# Reading a nanobody interface with a Vibrio DUF6795 protein

The target is a DUF6795 domain-containing protein from Vibrio, or possibly one domain of it: MLSASYPISGIADIISLSPNPNKVAPAVSGQLFENQQPVPGATVVRTIITNRTIVEIVKTDKNGYFKFTPFHYDFPIQTKSSDTIRSMINITAEYGKNSKAIWSSEHAGSHYLPFMPPAMKDLSCDMNESVNLYEFSSGYQQILPTRVTSVCQLSRE

The starting binder is a nanobody: DVQLVESGGGLVQPGGSLRLSCAASGFTVSTNFTGWFRQAPGKEREFIGAIGPRTGTAYYAVSEKGRFTISRDNSKNTLYLQMNSLRPEDTAVYYCAAVRGDYGTFDADSIDYWGQGTLVTVSS

In silico complex, binder last:
């Protein structure tokens, strides 16, 4: 249920300046390696935490690729007027006895942030590399950087 | 042929601890995603956490951070939920849950197998 203050007419929502608050996680794609060799059959788990929690589980294919489709609720996430919801997106790769963070972030609001779709596209992740801390910002002074923990090679766009 | 049987529920005082068990038959906990939900009176079933196959990595709802621990005993084919620092709002029927295989979505509408539930009451 979107607010009637900013109605979206017909197809106008595809060019709308009004974000859809129920888009909680973007599409993700990537490739999993171990010592630069693709890892088939690994388990990759995306946990999306808002006022609800969704756990999505996929497997890497023969060439180590994995993907998640975008996730959204069919209706806006309801919050109390005095509360600010925080969202977490966690993606973990599990192979053998190893577990590594593909992506771990937390941000204010229920909608995913604009930097996330390009940053979550074509991830390259090696189970034997160290997890690093990345900071993403828009360059806009009032938007605080978002910290992302990942074993993957993240690029800023 | 798949059965999940919860046990260990009961009455406990606020601040207390309780360990729930879920004995599984007809499938293997170490090769499937399994986990716990709860349902308070008048509310929808709420995800607590899940444990993945093989590695045993656990995934928790943020509201349960630090108080609840999911574990399993593969030799007994049993899933556990250790609950600490219990509060009256933790009063609910607790359900063991599983999805078939090691892929899919772990949410109430996507669960393949449910246990019958065990009641936990947190009250003075």

The site lies mostly on target strands, where hydrophobic Val45, Ile54, Val55 and Ile57 sit among charged Glu56, Lys59 and Glu94, with Arg52 on a loop. The nanobody meets it with its three binding loops, CDR1 to CDR3, and part of its framework. Numbering is sequential along each chain.

All structures and binding effects here are computed rather than measured, and may be mistaken. Each trial makes one mutation in the reference, the best design so far.

## p.Asp102Glu

Binder Asp102, in CDR3, forms a salt bridge with target Lys59. Is p.Asp102Glu deleterious to binding?

No; it is predicted to be advantageous, and the variant becomes the reference. Glu102 keeps the bridge, and binder Thr105 gains contact with target Glu56. The longer side chain may let the loop settle differently.

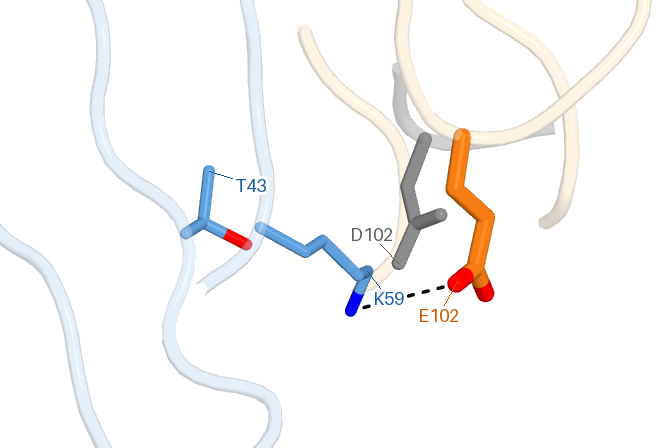
The p.Asp102Glu site, with the old side chain gray, the new one orange, and target Thr43 and Lys59 blue. Here and below, any dashes link polar atoms that lie close in one sampled model; only those that persist from model to model count as bonds in the text.

## p.Thr57Tyr

Binder Thr57, in CDR2, rests against target Glu94 and hydrogen-bonds to it. Good or bad for binding: p.Thr57Tyr?

Very bad, by prediction, so threonine stays. No reliable pose emerges; perhaps the ring cannot fit where a small hydroxyl-bearing side chain does.

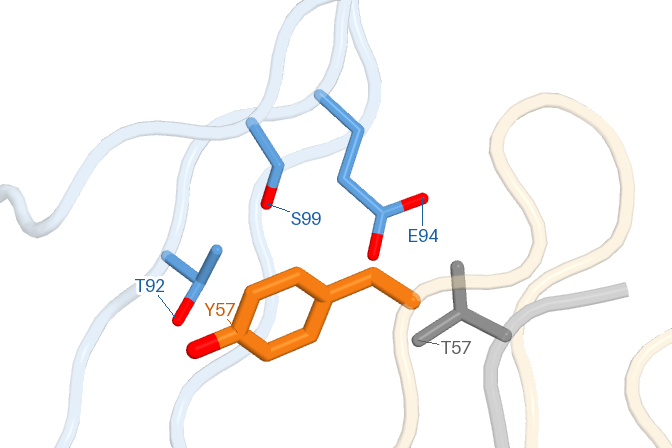
Mutation p.Thr57Tyr with target Thr92, Glu94 and Ser99.

## p.Gly52Ser

Binder Gly52, in CDR2, has no consistent target contact. How does p.Gly52Ser change binding?

It boosts predicted binding and joins the reference. Ser52 grazes target Thr43, Ile57 and Glu94, and binder Phe33 and Thr55 gain packing, although Glu102 loses its salt bridge. Serine may fill a small gap.

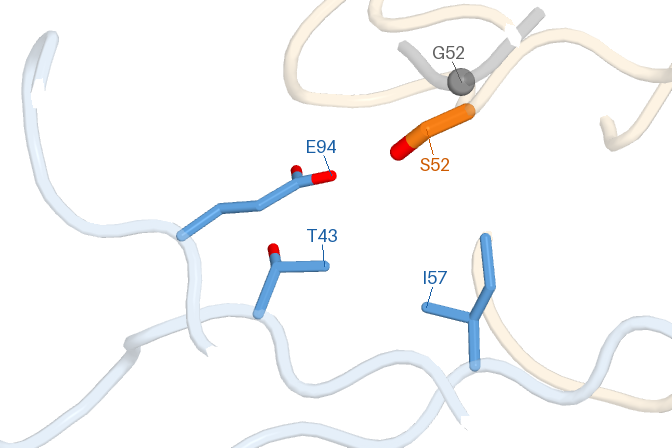
Mutation p.Gly52Ser with target Thr43, Ile57 and Glu94.

## p.Asp109Gly

Binder Asp109, in CDR3, forms a salt bridge with target Arg52 but lies near the target's like-charged Asp74. Is p.Asp109Gly deleterious?

Yes, it is predicted to be, and aspartate stays. Glycine makes no lasting contact. Losing the bridge probably costs more than relieving the repulsion gains.

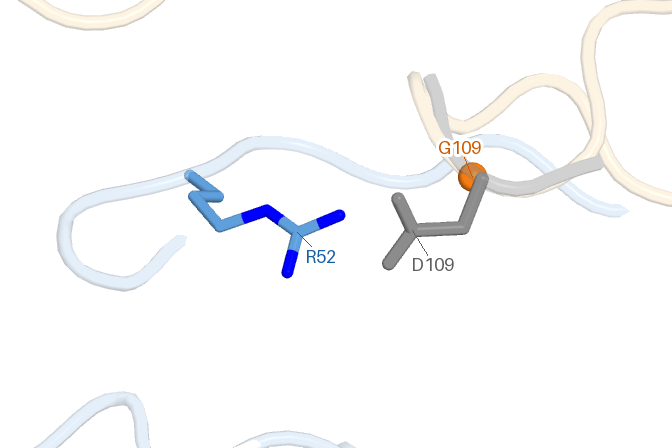
Mutation p.Asp109Gly with target Arg52.

## p.Phe33Trp

Binder Phe33, in CDR1, lies against target Val55 and Ile57. Good or bad for binding: p.Phe33Trp?

Neither good nor bad in the prediction, so the reference stands. Tryptophan keeps target Ile57 and trades Val55 for Val45, apparently an even exchange of hydrophobic contacts.

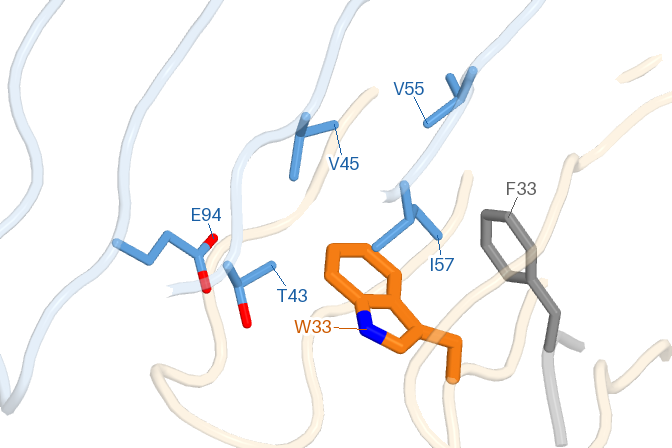
Mutation p.Phe33Trp with target Val45, Val55 and Ile57.

## p.Asp107Tyr

Binder Asp107, in CDR3, forms a salt bridge with target Arg52 and touches Ile54. What does p.Asp107Tyr do to binding?

It leaves predicted binding about as is and is not kept. Tyrosine contacts target Ile54 and Tyr73, while binder Glu44 pairs with target Arg52. These gains may offset the lost bridge.

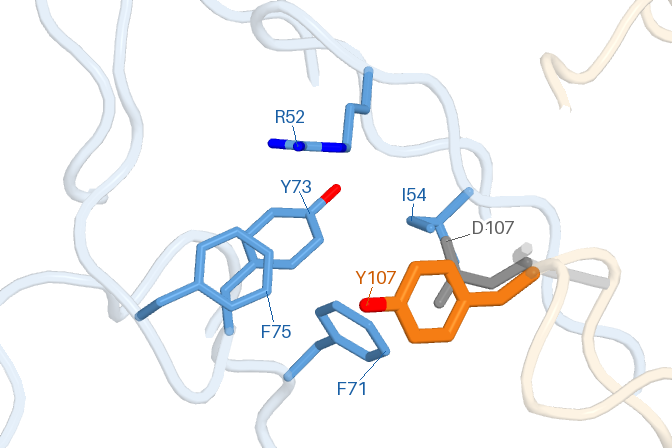
Mutation p.Asp107Tyr with target Arg52, Ile54 and Tyr73.

## p.Thr55His

Binder Thr55, in CDR2, touches and hydrogen-bonds to target Glu94. Does p.Thr55His harm binding?

Yes, modelled binding weakens, and threonine stays. Histidine still touches target Glu94 but bonds to the backbone of Gly96 instead, and binder Tyr103 loses some packing. The shorter threonine seems better placed to reach the carboxylate.

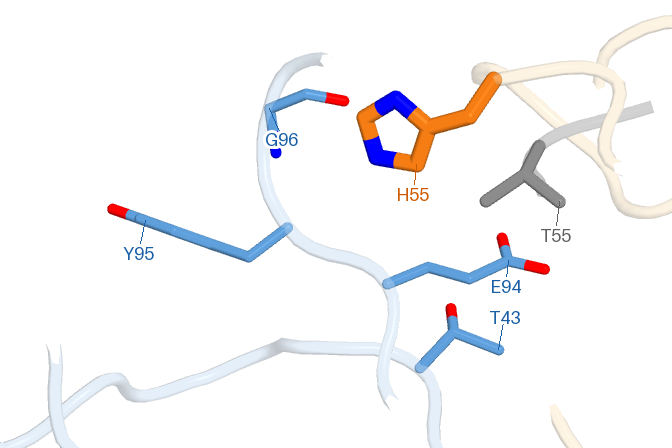
Mutation p.Thr55His with target Glu94, Tyr95 and Gly96.

## p.Phe106Tyr

Binder Phe106, in CDR3, shares a backbone-to-backbone hydrogen bond with target Val55. Good or bad for binding: p.Phe106Tyr?

Bad, as computed, so phenylalanine stays. The backbone bond survives, but binder Phe33 loses contact with target Val55. The added hydroxyl may sit poorly beside this hydrophobic patch.

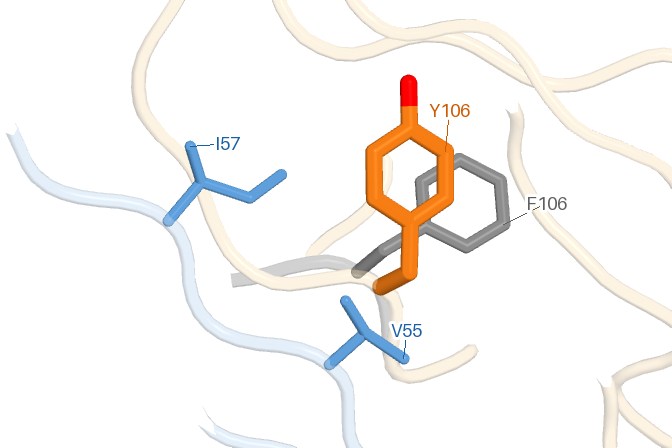
Mutation p.Phe106Tyr with target Val55 and Ile57.

## p.Pro53Ile

Binder Pro53, in CDR2, only brushes target Ile57. How does p.Pro53Ile change binding?

It sharply erodes predicted binding and is dropped. Isoleucine finds no stable contact, which hardly explains so large a loss. Proline restricts the backbone and may hold CDR2 in shape.

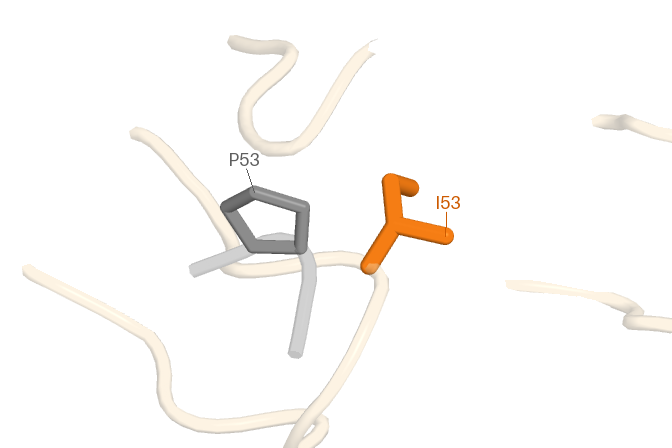
Mutation p.Pro53Ile, with the old binder laid onto the new pose and no target residue near enough to draw.

## p.Tyr59Lys

Binder Tyr59, in CDR2, packs against target Val45 and Val55 and hydrogen-bonds to Glu94. Is p.Tyr59Lys deleterious?

Yes, severely so in the prediction, and tyrosine stays. The variant cannot be placed with confidence. Lysine could in principle pair with glutamate, but probably cannot replace a ring that covers the valines while positioning a hydroxyl.

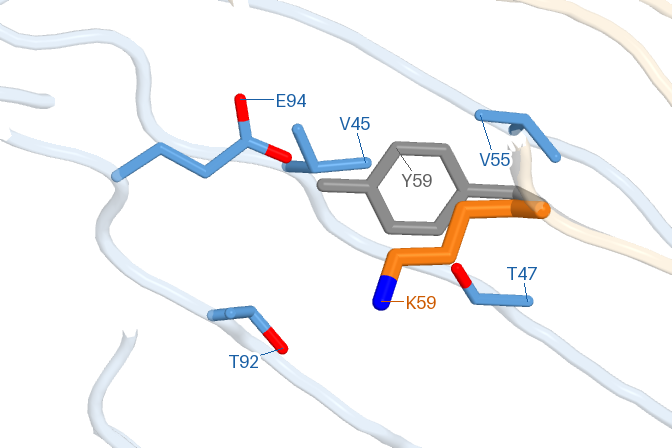
The p.Tyr59Lys variant laid onto the earlier design's pose, with target Val45, Val55 and Glu94.

## p.Tyr103Phe

Binder Tyr103, in CDR3, lies along target Ile57, Val58 and Lys59. Good or bad for binding: p.Tyr103Phe?

Neither, by prediction, and the reference is unchanged. Phenylalanine keeps the same contacts, suggesting that the ring matters and the hydroxyl is dispensable.

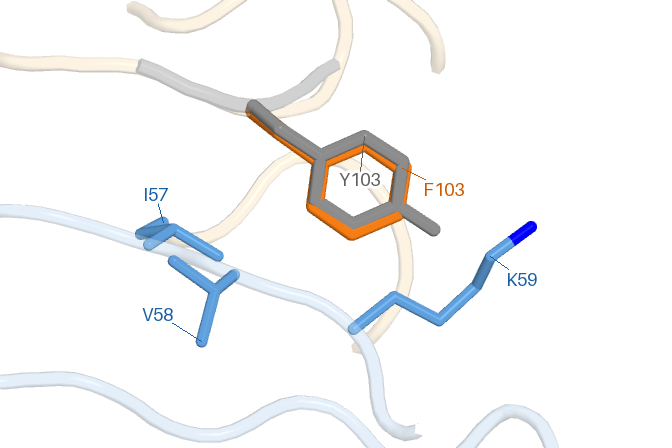
Mutation p.Tyr103Phe with target Ile57, Val58 and Lys59.

## p.Arg54Gly

Binder Arg54, in CDR2, makes glancing contact with target Gly41 and Thr43. What does p.Arg54Gly do to binding?

It erodes modelled binding, so arginine stays. Those light contacts disappear, and glycine may also make the loop too flexible.

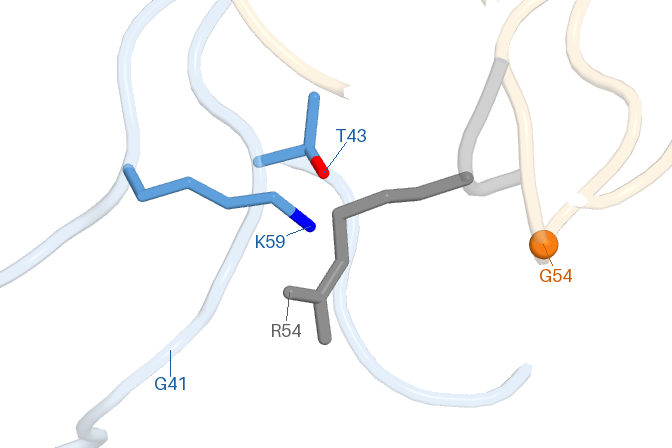
Mutation p.Arg54Gly with target Gly41, Thr43 and Lys59.

## p.Thr105Ser

Binder Thr105, in CDR3, leans on target Glu56. Is p.Thr105Ser deleterious?

Yes, predicted binding falls, and threonine stays. Serine only skims target Ile54, Val55 and Glu56. Threonine's methyl branch probably supplies packing and favors an extended backbone along the target strand.

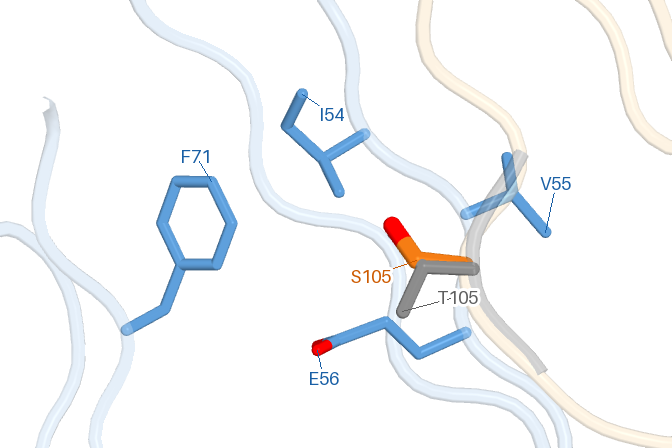
Mutation p.Thr105Ser with target Ile54, Val55 and Glu56.

## p.Phe33Ile

Binder Phe33 still rests on target Val55 and Ile57. Good or bad for binding: p.Phe33Ile?

Very good, by prediction, and the variant becomes the reference. Isoleucine keeps only target Ile57, so the contacts do not explain the gain. Since phenylalanine and tryptophan fare alike, a compact, branched side chain may fit here better than either aromatic one.

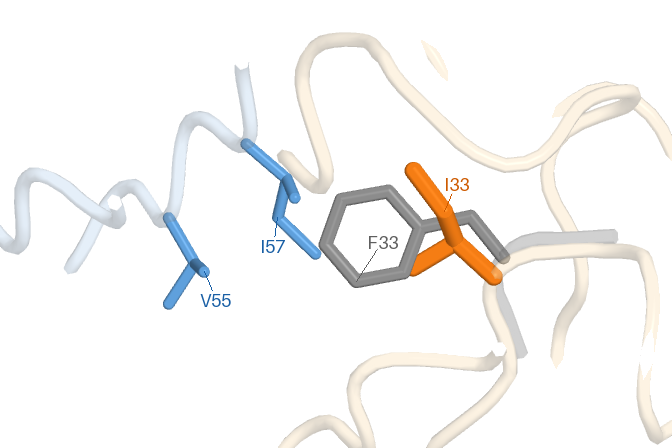
Mutation p.Phe33Ile with target Val55 and Ile57.

## p.Pro53Arg

Binder Pro53 still lies just within reach of target Ile57. How does p.Pro53Arg change binding?

It greatly erodes computed binding, and proline stays. There is no trustworthy pose to inspect. With both a hydrophobic and a charged replacement faring badly, the likely cause is the loss of proline's shape.

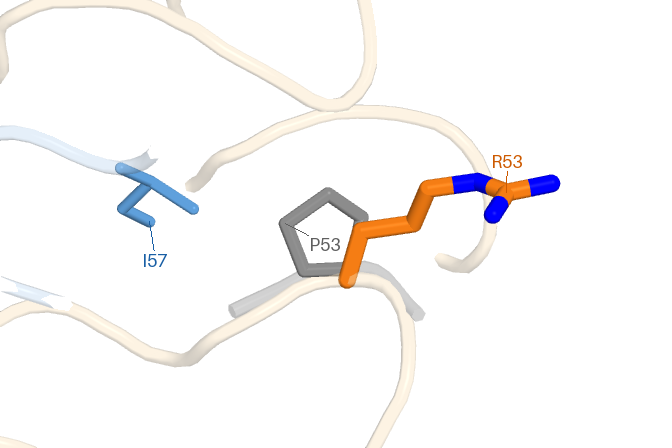
Mutation p.Pro53Arg with target Ile57.

## p.Thr105Glu

Binder Thr105 remains against target Glu56. Is p.Thr105Glu deleterious?

Yes, it is predicted to be strongly so, and the reference holds. No dependable pose is found. Glutamate may repel target Glu56 and, like serine, lacks threonine's branch next to the backbone.

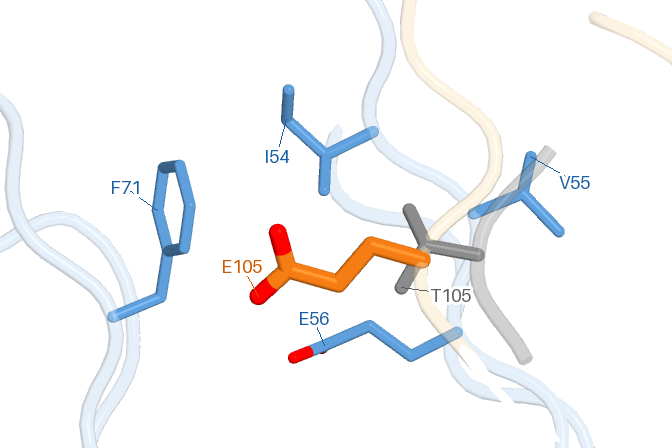
Mutation p.Thr105Glu with target Ile54, Val55 and Glu56.

## The resulting design and what the target favors

The best design carries p.Phe33Ile+p.Gly52Ser+p.Asp102Glu. Its interface is confidently modelled, and it is predicted to bind far better than the start: DVQLVESGGGLVQPGGSLRLSCAASGFTVSTNITGWFRQAPGKEREFIGAISPRTGTAYYAVSEKGRFTISRDNSKNTLYLQMNSLRPEDTAVYYCAAVRGEYGTFDADSIDYWGQGTLVTVSS

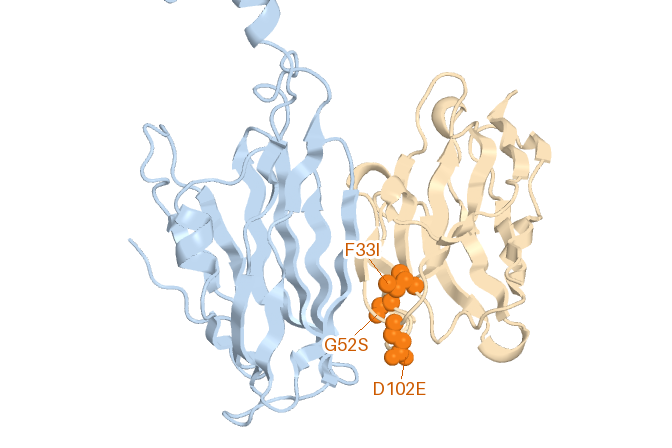
The whole final complex, with the target pale blue, the binder pale orange and the side chains that differ from the start as orange spheres.

The predictions favor a CDR3 that runs along the target strand, with binder Gly104 and Phe106 bonding backbone to backbone with target Ile57 and Val55. Within that loop they prefer glutamate to aspartate at 102, accept tyrosine or phenylalanine at 103, and favor threonine at 105 and phenylalanine at 106. Binder Asp107 and Asp109 both pair with target Arg52; the first tolerates tyrosine, while the second is better kept than reduced to glycine.

Around target Glu94, the predictions favor small hydroxyl-bearing side chains at binder positions 52, 55 and 57, with Tyr59 supplying both a hydrogen bond and hydrophobic packing. Against target Ile57, they prefer isoleucine to the aromatics tried at binder position 33. Framework Phe47 and Val62 add packing but are untested.

The binder changes they disfavor are bulky rings at 55 or 57, lysine at 59, serine or glutamate at 105, an added hydroxyl at 106, glycine at 54 and either replacement of Pro53. Those last two positions hardly touch the target, so light contact does not mean a residue is free to change.